Designing a minibinder against a Helicobacter MORN repeat variant

The target is a MORN repeat variant from Helicobacter: MGKITFKNSDEKGYEAIMKGYYESGKLKTEMTVKNDCLDGIAKEYYESGKLKMEGSYKDCGRDGVMKIYYESGNVKNELTASEDGQYDDKFYTEDGNLLGVVRYNGKAIESVKCAKKKLNDKEAKEIREKFIQLKLRQQDDEHDFIKKHCK

The starting binder is: MENEGPPTPERLRRLLRAVRRIYRMLRRMMRQGPFPADMNFIEFALRLLREEARNIRRMLRKF

Backbone model:
């Protein structure tokens, strides 16, 4: 269920706010569009109303840091875009400890690195391959995977 | 205030074109490899845009 509200809709440009809702009617998602591009803040909420994700876009590109939160309010993931479609996804425990970092290039997983464990080349390759399989199976246990393999 | 009156066919056609352009942009983002949180977010937005386009076309048929 959702709603699009257009603002300043004319032939020179427009701004739109897109909102999505849970079946309960509570707000789930919110994003801003300017002139055909995501441009502005983007937010997602747990059904409890607590913030689940926040980030921003500029000219259809991800801008700055995107944060994903545990329902407790602590940071779960911190995603930082770099040039040419590369980004790092930092994984945290609920207590705020860094577990590891997954580097992407577009859809490709370039590396998986542990925060407190130095991986040799063979270990890094094996963990990367296993993480790729996890993603292909669309399992939602990425934190458990990183925690297990990075201790 | 401004543009708050009943929509004209011209305004509806303009909005429909905008909705279609946003749809194509979001589809492009899906192909480029979204973050996990983005995937559900963008898929929802794509469904919403399809529904909005259908609604606008329905309103245009009344003119």
């Amino acid at each position: 269920m959702g709603k699009i509200t257009f603002k300043n809709s004319d032939e020179k440009g427009y701004e739109a706010i897109m909102k999505g809702y849970y079946e309960s009617g509570k707000l789930k998602t919110e994003m801003t569009v300017k002139n055909d591009c995501l441009d502005g803040i983007a937010k997602e909420y747990y059904e409890s109303g607590k913030l689940k994700m926040e980030g921003s876009y500029k000219d259809c590109g991800r801008d700055g840091v995107m944060k994903i939160y545990y329902e407790s309010g602590n940071v779960k993931n911190e995603l930082t875009a770099s040039e040419d479609g590369q980004y790092d996804d930092k994984f945290y425990t609920e207590d705020g400890n860094l577990l590891g970092v997954v580097r992407y290039n577009g859809k490709a997983i370039e590396s998986v690195k542990c925060a407190k464990k130095k991986l040799n080349d063979k270990e890094a390759k094996e963990i990367r391959e296993k993480f790729i399989q996890l993603k292909l199976r669309q399992q939602d246990d990425e934190h458990d995977f990183i925690k297990k393999h990075c201790k | 205030m401004e543009n708050e009156g009943p929509p004209t066919p011209e305004r509806l056609r303009r909005l429909l074109r905008a909705v279609r352009r946003i749809y194509r942009m979001l589809r492009r983002m899906m192909r480029q490899g979204p973050f996990p949180a983005d995937m559900n977010f963008i898929e929802f937005a794509l469904r919403l845009l399809r529904e909005e386009a259908r609604n606008i076309r329905r309103m245009l048929r009344k003119f």

Every structure here is computed and every outcome comes from comparing predicted interfaces, so none of it is measured.

1. What happens if the starting binder, our first baseline, takes the swaps R14Q and A37I? R14, in helix 1, has no lasting contact with the target, and A37, in helix 2, only grazes target M53 and I68. Result: The modelled interaction is about as strong as before, and the baseline stays. I37 rests against target M66 and I68 while Q14 remains free, so the added nonpolar contact brings no evident gain.

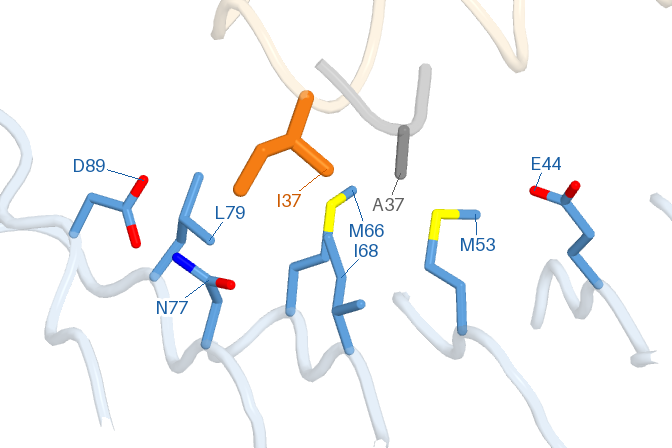
Binder swap A37I, with the old side chain in gray, the new one in orange, and target residues including M53, M66 and I68 in blue. Dashes in these pictures mark polar contacts in a single prediction; a bond that most other predictions lack is treated as absent in the text.

2. How does a mutant with R14M, R31Y and A37M fare? Binder R14 has no regular partner, R31 in helix 1 brushes target K107, and A37 brushes target M53 and I68. Result: It is level with the baseline by the score and is not kept. M37 meets target I68, M14 and Y31 just reach target S9 and K107 respectively, and binder M25 picks up target V33. Extra bulk at position 37 again seems to offer little.

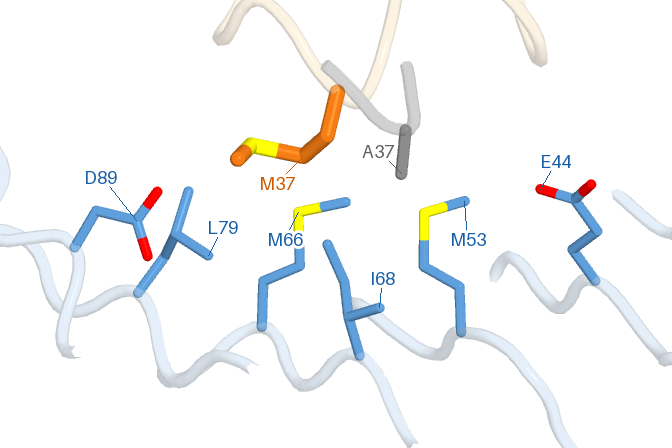
Binder swap A37M near target M53, M66 and I68.

3. Suppose I22L, D38E and L49P come together: what would you expect? In helix 1, I22 lies against target V33. In helix 2, D38 makes a hydrogen bond to target Y57 and a salt bridge to R62, and L49 touches target I4 and M18. Result: Predicted binding is essentially unchanged, so the baseline stands. L22 reaches target I4, M18 and V33, E38 keeps both polar links and adds target M66, and P49 retains only target I4. Contacts elsewhere come and go. Proline tends to disturb a helix, so a cost there may be masking a gain from another swap.

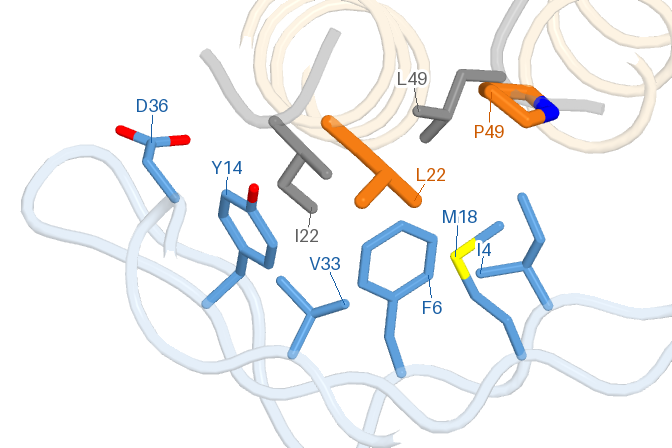
Binder swaps I22L and L49P beside target I4, M18 and V33.

4. What do R14N and A18F do in helix 1? R14 has no settled partner, and the small A18 sits against target F6. Result: The mutant is expected to bind about as well as the baseline and is set aside. F18 spans target F6, S9 and Y14, while N14 stays unengaged. Among other changes, binder F41 gains target K43 and binder A45 loses target M31. Covering more of this patch is apparently not enough.

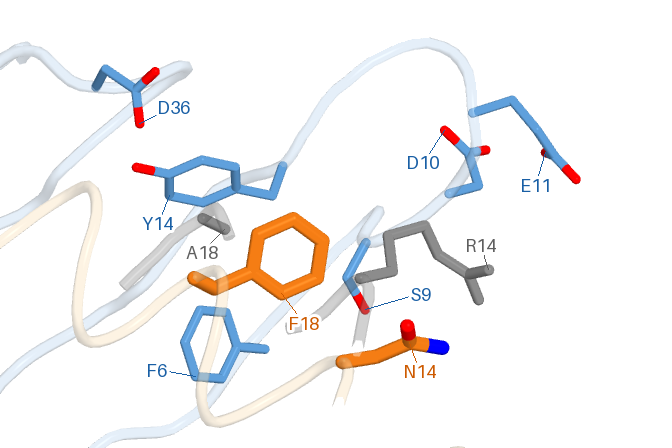
Binder swaps A18F and R14N near target F6, S9, D10 and Y14.

5. What about I22L alone? The isoleucine contacts target V33, and leucine has the same atoms with the branch one carbon farther out. Result: The modelled interaction gets stronger, and this mutant becomes the baseline. L22 touches target D36 as well as V33. In helix 2, binder D38 settles against target Y57, and binder F41 adds target K43 and E44. Leucine suits a helix better than isoleucine does, and its shape may help both helices seat.

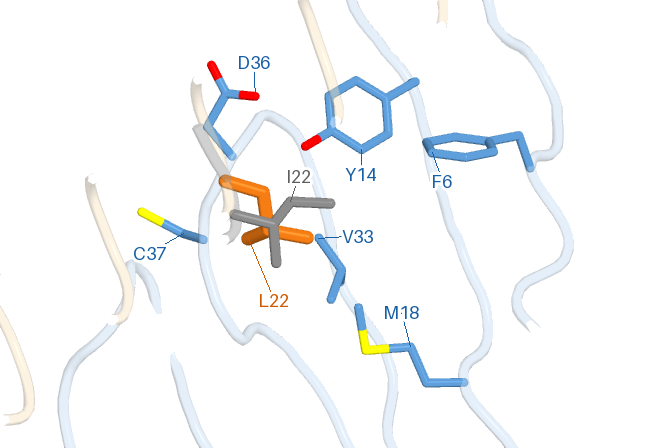
Binder swap I22L among target M18, V33, D36 and C37.

6. How does the interface respond to L15Y with E51R? L15, in helix 1, leans on target F6, while E51, in helix 2, makes no consistent contact. Result: This mutant is inferior by the score and is dropped. Y15 still meets target F6 and R51 finds no partner, but the binder shifts. Its L22 trades target D36 for F6, and its M25 and L26 lose target C60 and L38 respectively. The shift may explain the loss, though neither swap can be singled out.

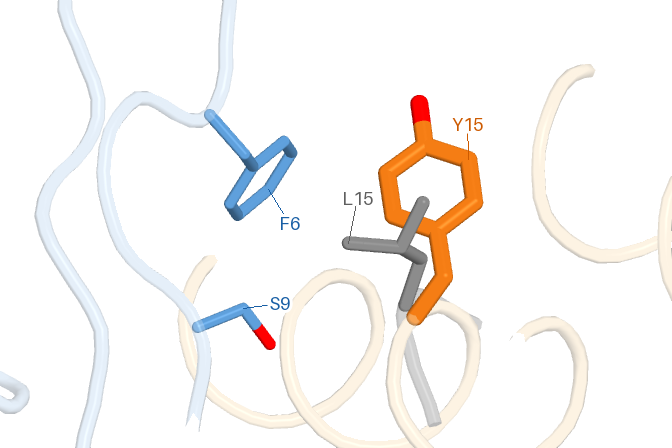
Binder swap L15Y beside target F6 and S9.

7. Does N3D make a difference? N3 lies in the binder's opening loop, with no persistent hold on the target. Result: The modelled interaction holds about steady, and the baseline keeps N3. D3 is just as unengaged, which probably explains why the new charge matters so little. Binder F41 loses target E44 at no clear cost.

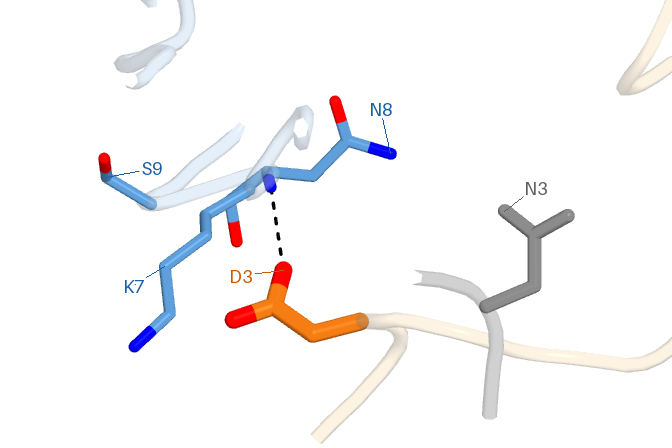
Binder swap N3D near target K7, N8 and S9, with the old binder laid onto the new pose.

8. What follows from L48F, in helix 2? The leucine lies across target strand residues G2, K3, I4 and M18. Result: The mutant is expected to be a far weaker binder, so L48 stays. F48 touches target M1, G2, M18 and K19, giving up K3 and I4. The whole binder moves, making some new contacts while its A18, V19 and A37 lose target Y14, F6 and M53 respectively. The rigid ring probably cannot fit where leucine does.

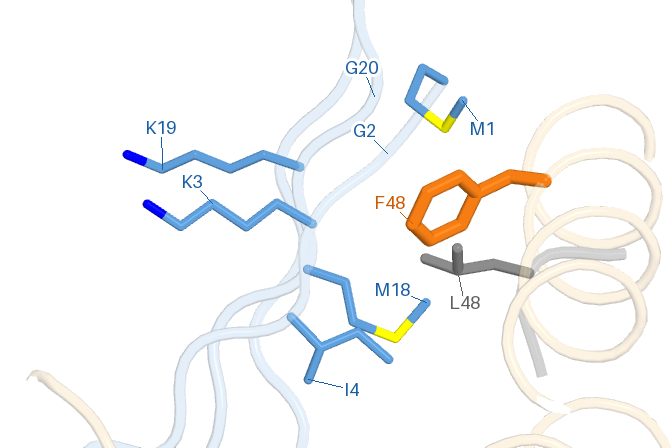
Binder swap L48F with target M1 through I4 and M18 through G20.

9. What would you predict for E2K with R21W? E2, in the opening loop, has no fixed partner, and R21, in helix 1, lies against target D36 and forms a salt bridge with it. Result: The mutant is far inferior by the score and is discarded. The binder cannot be placed reliably, so there are no new contacts to read. Losing the charge pair and adding a bulky ring is a plausible cause, but E2K is not ruled out.

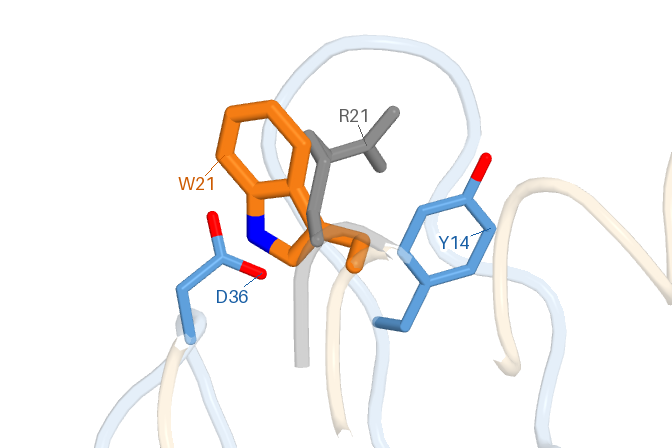
Binder swap R21W with target Y14 and D36.

10. What is the effect of F44L? This helix 2 ring covers target M18, K19, G20, T29 and M31. Result: The modelled interaction gets weaker, and the baseline is retained. L44 only skims target G20 and T29. Because glycine has no side chain, target G20 probably leaves a shallow hollow that a phenyl ring fills better than leucine can.

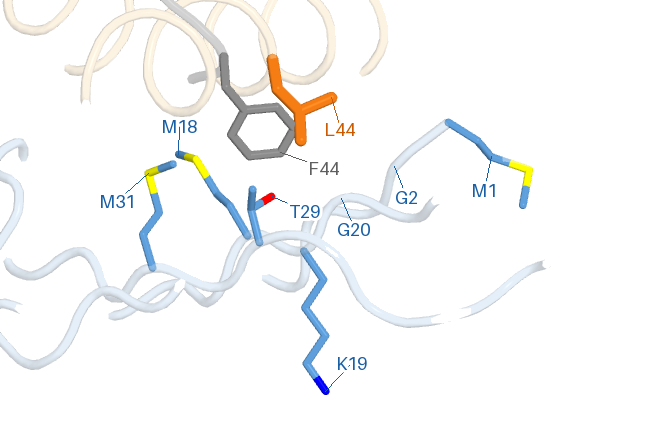
Binder swap F44L over target M18, K19, G20, T29 and M31.

11. And if the swap is F44Y, together with R14E? In this baseline, binder R14 touches target D10, and F44 covers the patch around target G20. Result: We expect a weaker binder, and neither swap is carried forward. E14 still touches target D10, but the pose changes and Y44 lies on target M1 and G2. Helix 1 gains contacts with target F6 and Y14 and loses others with D36, L38 and C60. The hydroxyl may be hard to bury, and E14 may be repelled by target D10, but this mutant cannot separate those effects.

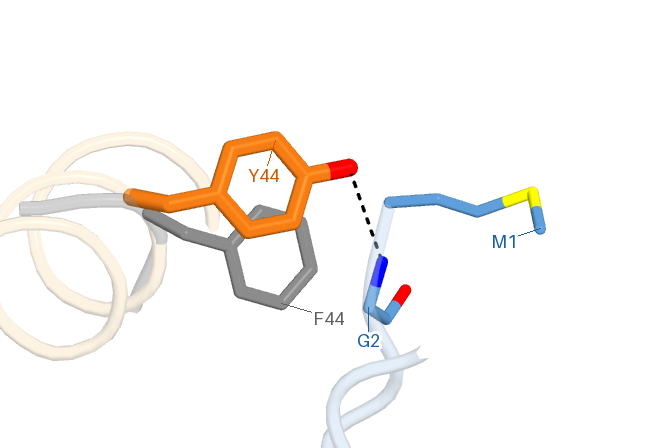
Binder swap F44Y near target M1 and G2, with the old binder laid onto the new pose.

12. What does A45G do? It removes a methyl group in helix 2 that rests on target M18 and M31. Result: The mutant is superior by the score and takes over as the baseline. G45 is only faintly in touch with those methionines, and binder F41 loses target E44, so the contacts do not explain the gain. Glycine usually destabilizes a helix, though here it might leave the neighbouring rings more room.

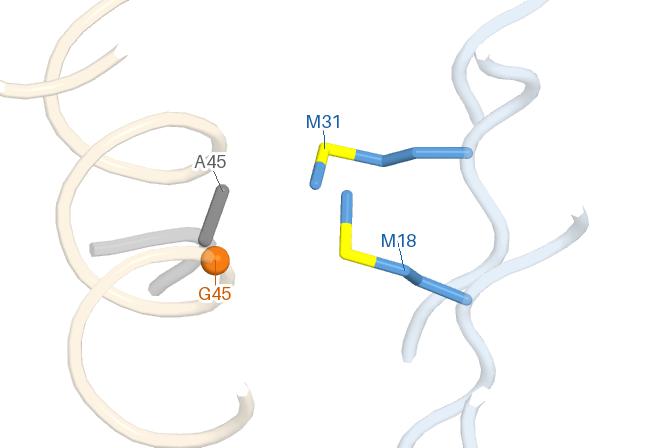
Binder swap A45G facing target M18 and M31.

13. How do the polar swaps L22Q and F41N play out? L22 touches target V33 and D36, and F41, in helix 2, sits among target T29, M31, A42, K43, M53 and Y57. Result: The modelled interaction gets much weaker, and the baseline is unchanged. No trustworthy arrangement of the complex emerges. Amides are costly to bury and are probably poor substitutes at these nonpolar contacts, although each swap's share of the loss is unknown.

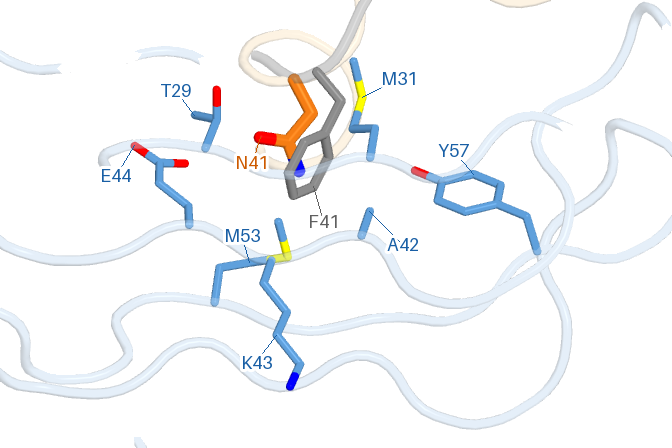
Binder swap F41N with target T29, M31, A42, M53 and Y57.

14. What comes of shortening a helix 2 side chain with L49V? The leucine currently contacts target M18. Result: By the score this mutant is inferior, so L49 remains. V49 scarcely reaches target I4 and M18. Helix 1 picks up contacts with target Y14 and V33 but sheds others with D36, L38 and C60. Valine may be too short here, and its branch close to the backbone is less suited to a helix.

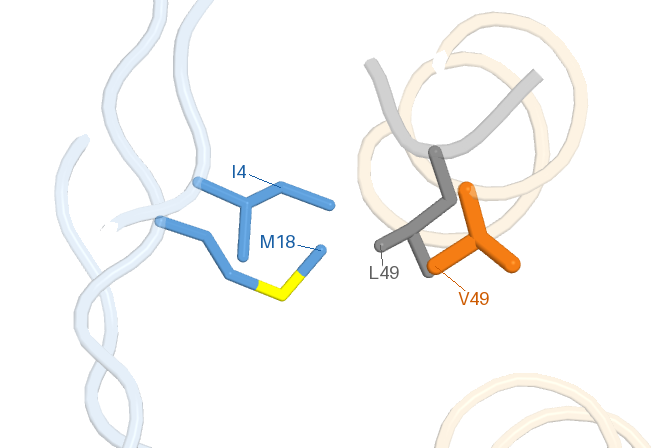
Binder swap L49V beside target I4 and M18.

15. What about enlarging the same residue with L49F? Again the leucine starts out against target M18. Result: The mutant is expected to be a weaker binder and is left behind. F49 lies against target I4 and M18, and binder M25 gains target L38, so the contacts give no clear reason. The shape of this side chain may matter more than how much it touches.

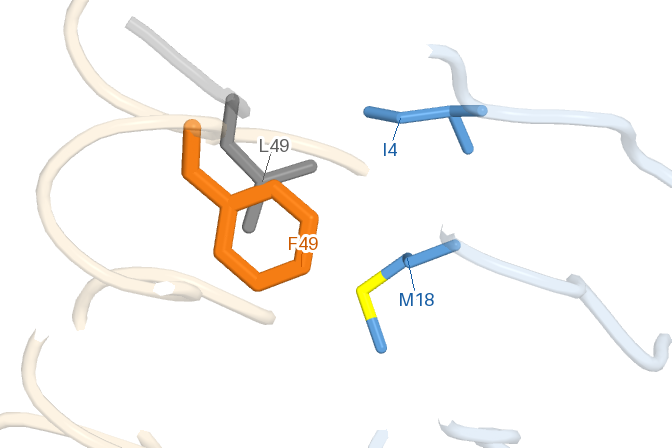
Binder swap L49F beside target I4 and M18.

16. What happens when L15Y is paired with A18H? Both original helix 1 residues lean on target F6. Result: The modelled interaction gets stronger, and both swaps join the baseline. Y15 and H18 keep target F6, and H18 also touches target Y14 and hydrogen bonds to S9. Binder R14 forms its own hydrogen bond to target S9. Since L15Y appears in the inferior mutant 6 and phenylalanine at 18 brings no gain in mutant 4, histidine's polar ring is an appealing explanation, but neither swap is tested alone.

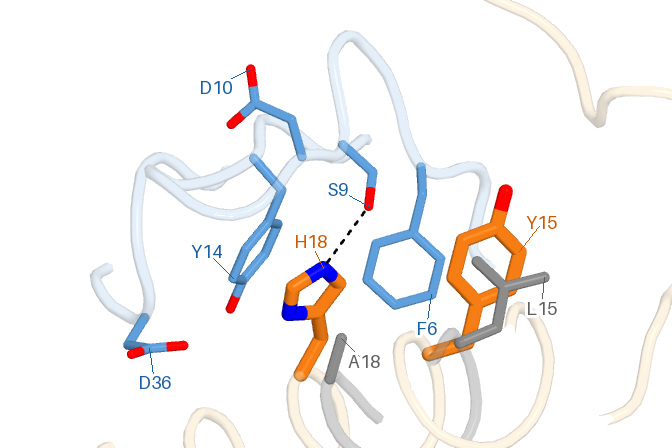
Binder swaps A18H and L15Y near target F6, S9, D10 and Y14.

17. Where do V19T, M25N and F35P lead? In helix 1, V19 contacts target F6, and M25 contacts target D36, C37 and C60. F35, in the loop between the helices, lies on target R62, L79 and Y87. Result: This mutant is expected to be a stronger binder and becomes the baseline. T19 only brushes target F6, N25 hydrogen bonds to the backbone of target D36, and P35 keeps target L79 and Y87. Binder F41 regains target E44. The new hydrogen bond and a stiffer loop may outweigh the lost packing, but the credit belongs to the swaps as a group.

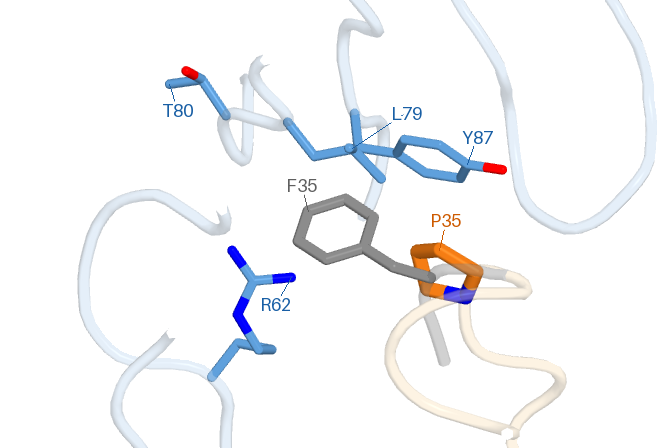
Binder swap F35P with target R62, L79, T80 and Y87.

The best design overall is mutant 17, which carries L15Y, A18H, V19T, I22L, M25N, F35P and A45G and is expected to be a far stronger binder than the start. Its sequence is: MENEGPPTPERLRRYLRHTRRLYRNLRRMMRQGPPPADMNFIEFGLRLLREEARNIRRMLRKF

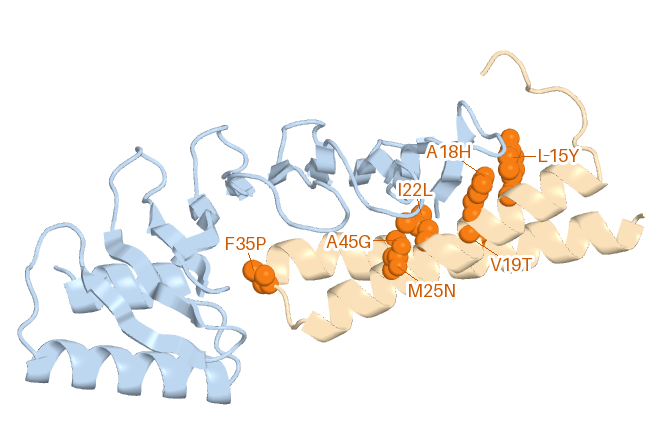
The whole final complex, with the target in pale blue, the binder in pale orange, and side chains that differ from the start as orange spheres.

So what does this target want from a binder? On its strands, the predictions favor nonpolar side chains of the proper shape from helix 2. Binder F41 sits among target T29, M31, A42 and M53, and binder F44 covers the patch around target G20. Leucines at 48 and 49 serve the surface around target I4 and M18, and glycine is preferred to alanine at 45. From helix 1, leucine at 22 is preferred to isoleucine against target V33.

Along the target's loops, the favored design supplies polar partners. Binder R14 and H18 hydrogen bond to target S9, binder N25 bonds to the backbone of target D36, and binder R21 lies against that same aspartate. An acidic residue at binder position 38 pairs with target Y57 and R62. Binder Y15 and P35 add packing, the first on target F6 and the second on target L79 and Y87. The choices at 15, 18, 19, 25 and 35 are supported only in combination.

The predictions argue against phenylalanine at binder positions 48 or 49, valine at 49 and leucine at 44. With less certainty about the cause, they also disfavor the mutants carrying tyrosine at 44, tryptophan at 21, arginine at 51, or amides at both 22 and 41. Added bulk at 37 and a negative charge at 3 show no predicted benefit.